# Fitting an antibody Fv to a helical face of a NifU domain

A surface that mixes exposed hydrophobic groups with charges of both signs is awkward to bind. The binder has to cover the nonpolar parts without stripping water from charges it cannot satisfy. The target, a NIF system FeS cluster assembly NifU C-terminal domain-containing protein, presented such a surface to an antibody Fv.

Target sequence: MTSEEVKFNVEKALAEIRPFLESDGGNISLVSIEDDRLVKVQLEGACVGCTVNQMTLKSGVEMTIKKYVPQIEKVVNVEK

Starting Fv: VH: EVTLKESGPALVKPTQTLTLTCTFSGFSKPTSEIGFGWIRQPPGKALEWLANIGNEDFKAYNPSLKNRLTISKDTSKNQVVLTMTNMDPVDTATYYCARNDGLAFDVWGQGTMVTVSS VL: DIQMTQSPSSLSASVGDRVTITCLASEDIRSFLAWYQQKPGKAPKLLIYAASTLQSGVPSRFSGSGSGTDYTLTISSLQPEDFATYYCQQSYSGPLTFGGGTKVEIK

This is the structural model for those sequences.
């Protein structure tokens, strides 16, 4: 999978997740993909008291990205 | 072959709750990993998205209908269920379930017509 | 909410004509756009996803183009079976939204 294909499929995964986060007052954006194996995202919004556990949310984002891009080793949330 | 089929009542009275079931089959992956959505279409009008359910039971609702909609997935029965409260004649439409993969609704059920009248 | 404005709302064309349908998004949808065909009494059928990728089994006379906010579906040589209503749909951000539809009638 080329770096261009990796980026497209990561964005595809984020587009699948984004409506779910927006439904709870959150959002997600891509920050960077390093070495085609480390995805950095930024979770946004006031999702304090969301019905979804923060750990489940983080695991769900990573699982969805790996579904489309199995070569991704890790997904991390970065703060601004 | 992936198939989806909607089922539910053809006629509902105003104020009643509509429950629609989408039965799916033919998937090669665990159904817990498959996304589904519900879309409706009033007669002669455009398509309107209602709700999606994703992996890990993540849910998204059309905000104009959020207080009226509930979506759930029962993987043991291969079903997705949509419940819509306080039905009104303006909710008369064909209701579709469809598979969602983050890019599109790529497989659709045949649709079920629901009429809301006294 | 991202609004999808489809034009024209209807058109009449002859078999063999080149037909174009446009879809304008109210904000950048990053090419996360799908096109559907719907025949009377039938469920929608996916034609194109990701703005330009043809769904498996869809005739090559259908093509999609565009980026950002401006997208186009083209039928290079209209066939009698292409009489239908066409919808665009953005998949970038919730709520997921459809265009108002374009009815294509055979002259």
């Amino acid at each position: 999978m080329t770096s261009e294909e990796v980026k497209f499929n990561v964005e595809k995964a984020l587009a699948e997740i984004r409506p779910f986060l927006e439904s709870d007052g959150g959002n997600i954006s891509l920050v960077s993909i390093e070495d085609d194996r480390l995805v950095k995202v930024q979770l946004e919004g006031a999702c304090v008291g969301c019905t979804v556990n923060q750990m489940t949310l983080k695991s769900g984002v990573e699982m969805t990205i790996k579904k489309y891009v199995p070569q991704i080793e890790k997904v991390v949330n970065v703060e601004k | 072959e992936v198939t989806l089929k909607e089922s539910g009542p053809a006629l509902v009275k105003p104020t009643q709750t509509l429950t629609l079931t989408c039965t799916f089959s033919g998937f090669s992956k665990p159904t817990s990993e498959i996304g589904f959505g519900w879309i409706r279409q009033p007669p002669g009008k455009a398509l309107e998205w209602l709700a999606n359910i994703g992996n890990e039971d993540f849910k998204a609702y059309n905000p104009s209908l959020k207080n009226r909609l509930t979506i759930s997935k029962d993987t043991s029965k291969n079903q997705v269920v949509l419940t819509m409260t306080n039905m009104d004649p303006v909710d008369t439409a064909t209701y579709y379930c469809a598979r969602n993969d983050g890019l599109a609704f790529d497989v659709w059920g045949q649709g079920t017509m629901v009429t809301v009248s006294s | 909410d991202i609004q999808m404005t489809q034009s024209p709302s209807s058109l009449s064309a002859s078999v063999g004509d080149r037909v174009t349908i446009t879809c304008l998004a109210s904000e950048d949808i990053r090419s996360f756009l799908a096109w559907y065909q719907q025949k009377p009494g039938k469920a929608p059928k996916l034609l194109i996803y990701a703005a330009s990728t043809l769904q498996s089994g869809v005739p090559s006379r259908f093509s999609g183009s565009g980026s950002g906010t401006d997208y186009t579906l083209t039928i290079s040589s209209l066939q009698p079976e292409d009489f239908a209503t066409y919808y665009c749909q953005q998949s970038y951000s919730g709520p997921l939204t459809f265009g108002g539809g374009t009815k294509v009638e055979i002259k």

All structures and binding outcomes here were predicted by a model, and none was measured. Residues are numbered sequentially along each chain, without an antibody numbering scheme.

In the starting model, VH CDR-H2 lay against target P19 and F20, while CDR-H3 reached target K12. VL CDR-L1 covered target E11, K12 and A15, and CDR-L3 hydrogen-bonded to target R18 and E22. Each design was compared with its parent, the best sequence up to that point.

## 1. VH G35I

VH G35I, in CDR-H1, ranked better and became the parent. The glycine had made no steady contact, whereas isoleucine packed against target E16 and F20. Covering the aromatic ring probably outweighed the losses elsewhere: backbone hydrogen bonds from VH E33 and D101 to target K67 and Y68, respectively, and the contact of VH F58 with target G60.

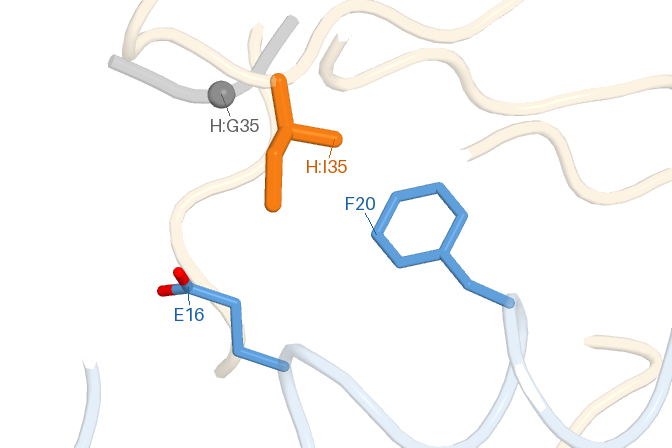
VH G35I beside target E16 and F20, with the old residue in gray, the new side chain in orange and target residues in blue. Each close-up shows one of several predicted models, with close polar atoms joined by dashes; only those that persist from model to model count as bonds in the text.

## 2. VH A60Y

With VH A60Y in CDR-H2, predicted affinity fell sharply. Alanine had rested against target P19 and F20, and the tyrosine variant could not be placed reliably. A space suited to a methyl group was probably too small for a phenol ring.

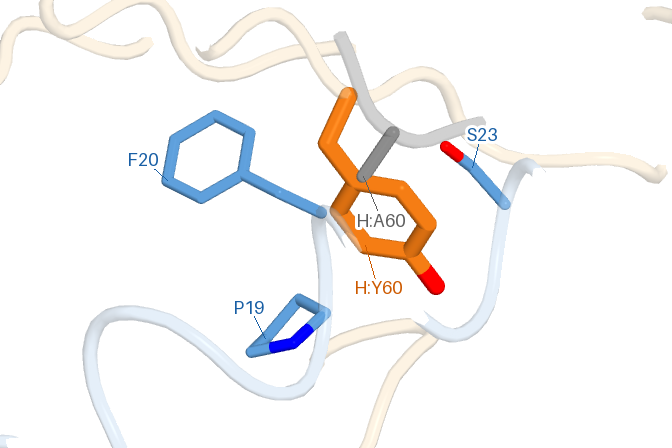
VH A60Y with target P19, F20 and S23.

## 3. VH L103K

The CDR-H3 substitution VH L103K came out far behind in the prediction. Leucine had lain against target K12, but with lysine the model found no convincing arrangement. Putting a positive charge beside another lysine plausibly turned a packing contact into a repulsive one.

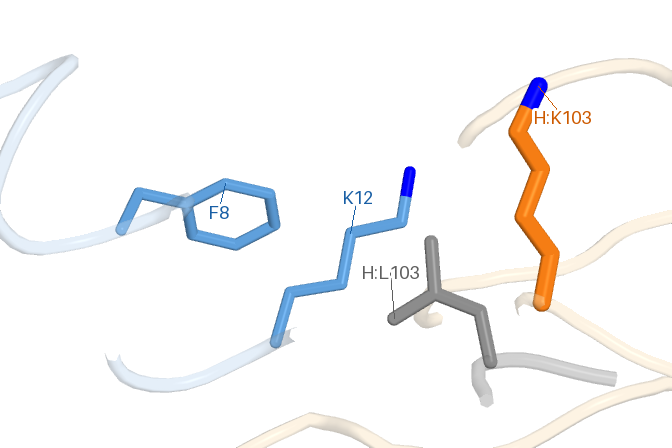
VH L103K near target F8 and K12.

## 4. VH I35R

VH I35R ranked much worse, so isoleucine stayed. Its packing on target E16 and F20 gave way to an uncertain binding mode. Arginine might in principle have paired with the glutamate, but it was probably too long and polar for the space beside the phenylalanine.

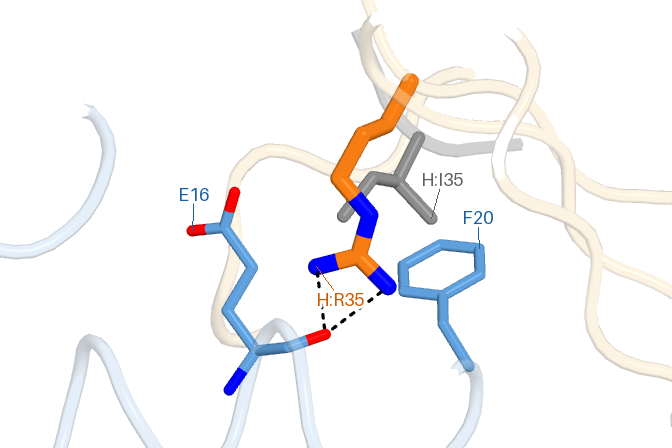
VH I35R next to target E16 and F20.

## 5. VH A60V/VL F32D

VH A60V/VL F32D was expected to reduce affinity greatly. In the parent, VH A60 met target P19 and F20, while VL F32 in CDR-L1 spread across target F8, E11, K12 and A15. The variant gave no dependable geometry. Valine may have crowded its site, and aspartate replaced a broad ring with a negative charge near target E11, but the effects could not be separated.

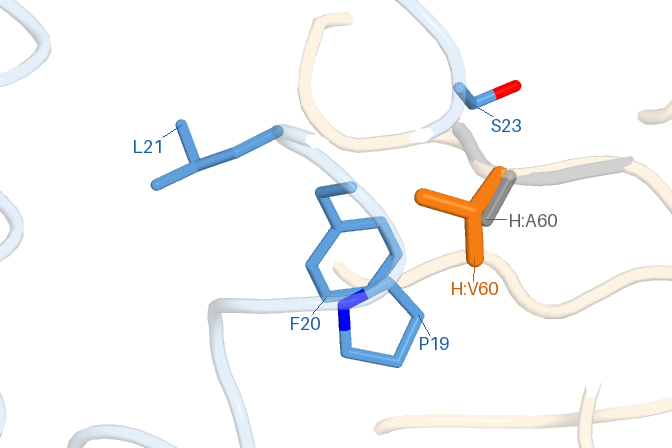
VH A60V, superimposed on the parent's pose, with target P19, F20, L21 and S23.

## 6. VH D101Y

Predicted affinity rose with VH D101Y in CDR-H3, and this design became the parent. Aspartate had only grazed target K12, E16 and Y68, and tyrosine made no persistent contact, so direct interactions did not explain the gain. Nearby, VH L103 extended its packing to target A15 and E16, suggesting an indirect effect on how the loop sat.

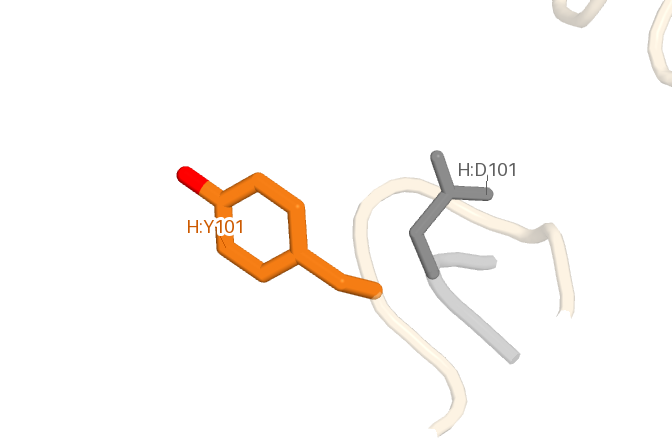
VH D101Y, with no target residue close enough to be drawn.

## 7. VL G94R

VL G94R, in CDR-L3, ranked far worse than the parent. The glycine backbone had hydrogen-bonded to target E22, and with arginine the docking became uncertain. Although the charges were complementary, the loop probably approached the target too closely to accommodate a large side chain.

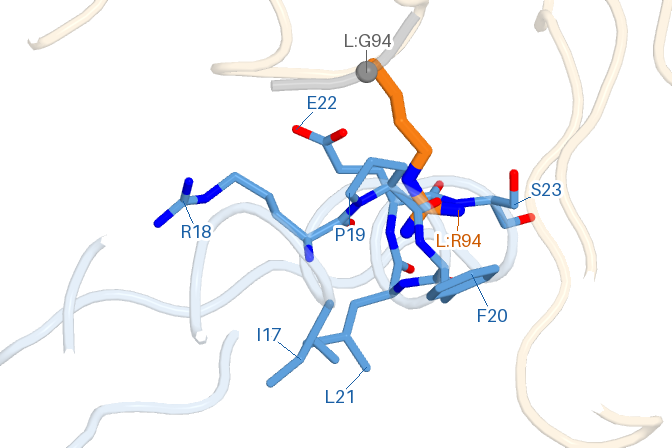
VL G94R, overlaid on the parent's pose, with target residues I17 through S23.

## 8. VH L103V

VH L103V left predicted affinity essentially unchanged, and the parent kept its leucine. Valine covered the same target residues, K12, A15 and E16, so a shorter aliphatic group appeared sufficient. VH G102 gained a backbone hydrogen bond to target Y68, and VL A50 packed against target F8, without any clear net benefit.

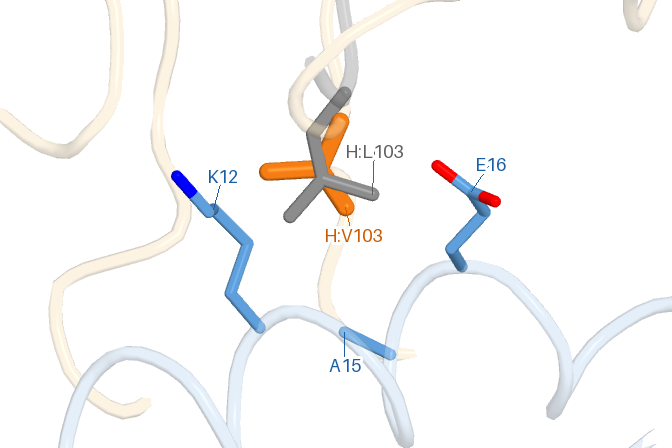
VH L103V against target K12, A15 and E16.

## 9. VL G94I

With VL G94I, predicted affinity dropped steeply. The model could no longer settle on a complex, leaving the backbone hydrogen bond to target E22 in doubt. Since a hydrophobic residue fared as poorly as a charged one, this position probably depended on glycine's small size or backbone flexibility.

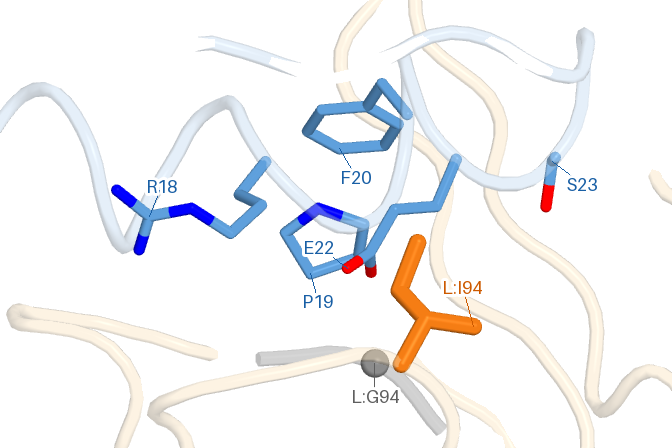
VL G94I, placed on the parent's pose, with target R18, P19, F20, E22 and S23.

## 10. VH Y101D/VL Y92W

VH Y101D/VL Y92W came out ahead in the prediction, and both substitutions were carried forward. VH position 101 made no steady contact before or after its return to aspartate. In CDR-L3, tryptophan kept the tyrosine's packing and backbone hydrogen bond with target R18 and also reached target E11, which lost its salt bridge to VL R30.

This sequence differed from design 1 only by VL Y92W, so its advantage over that earlier parent could be assigned to the tryptophan. The larger ring probably covered more of the aliphatic stems of the charged target residues. Whether restoring aspartate helped or hurt alongside it remained unknown.

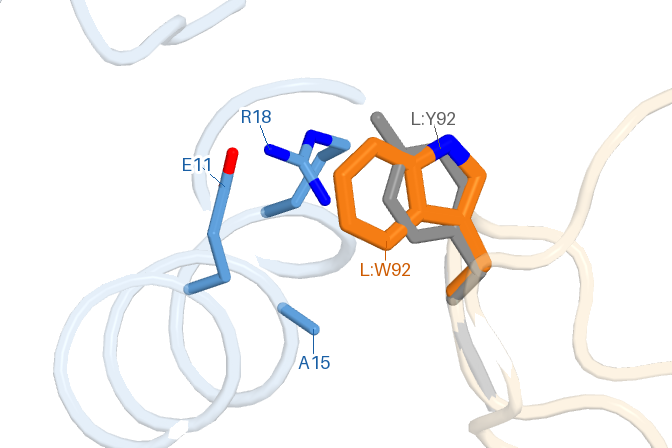
VL Y92W with target E11, A15 and R18.

## 11. VL F32R

VL F32R was expected to reduce affinity substantially. Phenylalanine had packed across target F8, E11 and K12, and the arginine variant had no well-defined placement. Any attraction to the glutamate presumably could not repay the lost aromatic packing and the proximity of the lysine.

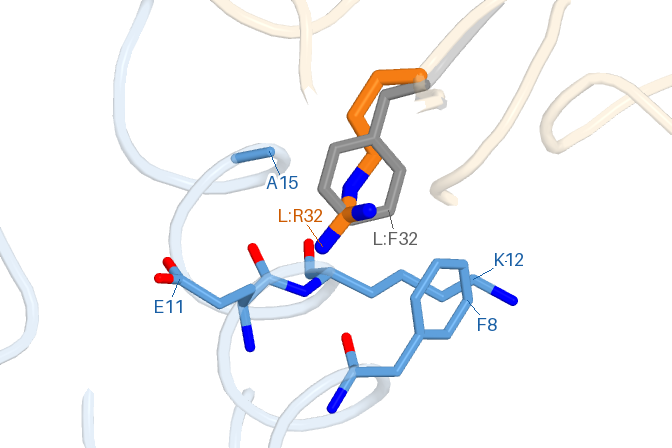
VL F32R, superimposed on the parent's pose, with target F8, E11, K12 and A15.

## 12. VH G54L/N100D

VH G54L/N100D ranked far worse. In CDR-H2, leucine packed against target F20, which glycine had only brushed, while VH position 100 in CDR-H3 made no steady contact in either form. VH L103 lost target A15 and E16, and both it and VL A50 picked up target F8. The added bulk or the added charge may have shifted CDR-H3 along the helix, but neither was tested alone.

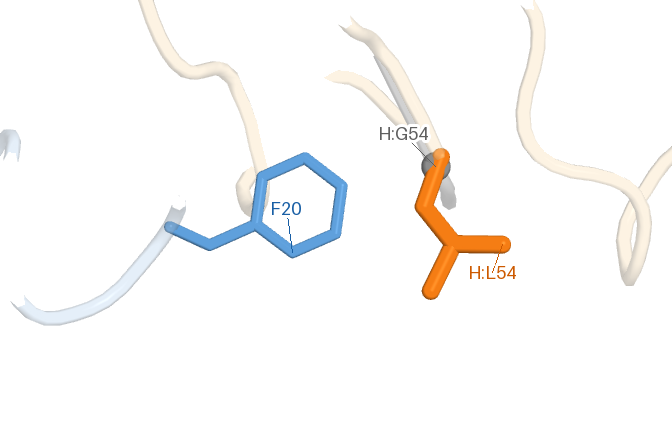
VH G54L beside target F20.

## 13. VH Y61R/L103I

Predicted affinity fell a long way with VH Y61R/L103I. Arginine in CDR-H2 preserved the tyrosine's backbone hydrogen bond to target S23. Isoleucine still touched target K12 but gave up leucine's contacts with target A15 and E16. That narrower footprint could have mattered, as could losing the tyrosine's support within VH, and the pair did not distinguish these explanations.

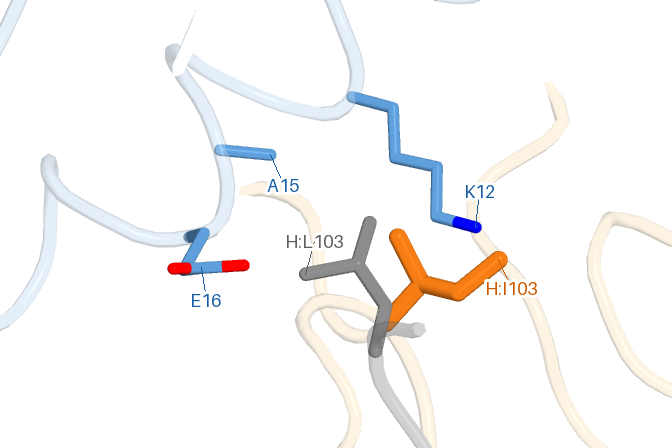
VH L103I with target K12, A15 and E16.

## 14. VH Y61Q/VL A50Y

VH Y61Q/VL A50Y finished far behind the parent in the prediction. VH Y61 had bonded to target S23 through its backbone, and VL A50 in CDR-L2 had lightly touched target F8. The variant's orientation was too uncertain to interpret. Crowding by the new tyrosine and removal of the old one were both possible causes.

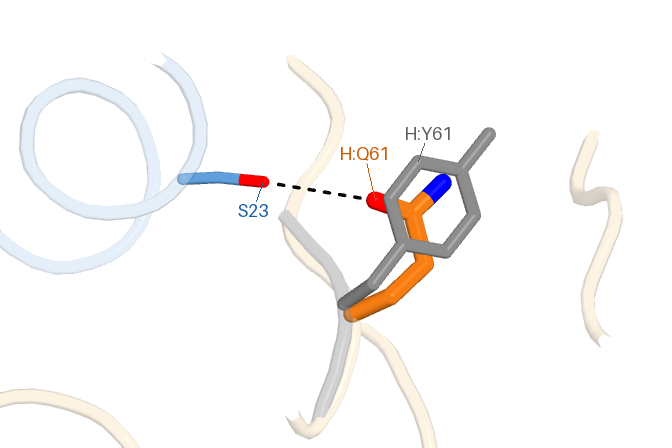
VH Y61Q near target S23.

## 15. VH A60L/VL W92E

VH A60L/VL W92E ranked much worse, and the parent was retained. Alanine had fitted against target P19 and F20, and tryptophan against target E11 and R18, but no trustworthy complex emerged after their replacement. Leucine may have overfilled its site, while glutamate removed the indole surface and brought a like charge toward target E11. Either could have accounted for the fall.

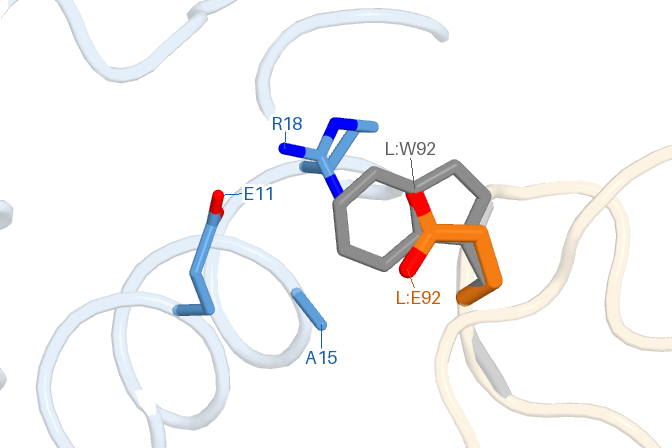
VL W92E, overlaid on the parent's pose, with target E11, A15 and R18.

## What the predictions favored

Design 10 was the best of the series. It differed from the starting Fv by VH G35I/VL Y92W and ranked far better, although its interface was predicted with only moderate confidence.

Final Fv: VH: EVTLKESGPALVKPTQTLTLTCTFSGFSKPTSEIIFGWIRQPPGKALEWLANIGNEDFKAYNPSLKNRLTISKDTSKNQVVLTMTNMDPVDTATYYCARNDGLAFDVWGQGTMVTVSS VL: DIQMTQSPSSLSASVGDRVTITCLASEDIRSFLAWYQQKPGKAPKLLIYAASTLQSGVPSRFSGSGSGTDYTLTISSLQPEDFATYYCQQSWSGPLTFGGGTKVEIK

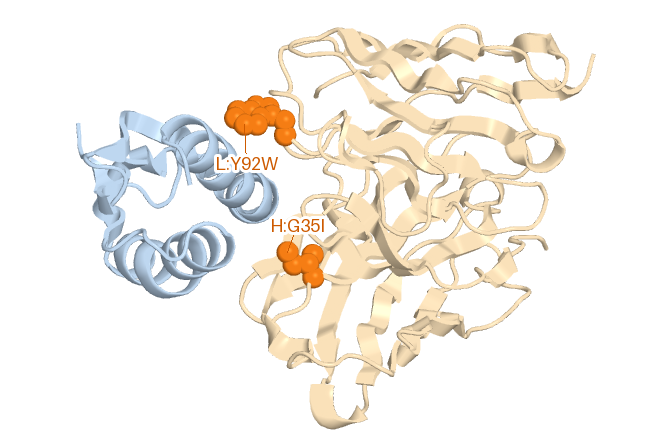
The whole final complex, with the target in pale blue, the Fv in pale orange and side chains that differ from the start as orange spheres.

The predictions favored nonpolar side chains laid along the target helices, even over charged residues. On VH, that meant isoleucine at 35 against target E16 and F20, and leucine or valine at 103 across target K12, A15 and E16. VH N52 and F58 completed the packing around target F20, though neither was varied. On VL, aromatic rings were preferred, with F32 over target F8, E11 and K12, and W92 over target E11 and R18.

Small residues were favored at the close approaches: VH A60 against target P19 and F20, and VL G94 at target E22. Hydrogen bonds from VH K66 and the VH Y61 backbone held target S23. The changes to avoid, as modelled, were extra bulk at VH 60 or VL 94 and charges at the packing positions, even where the target offered an opposite charge nearby.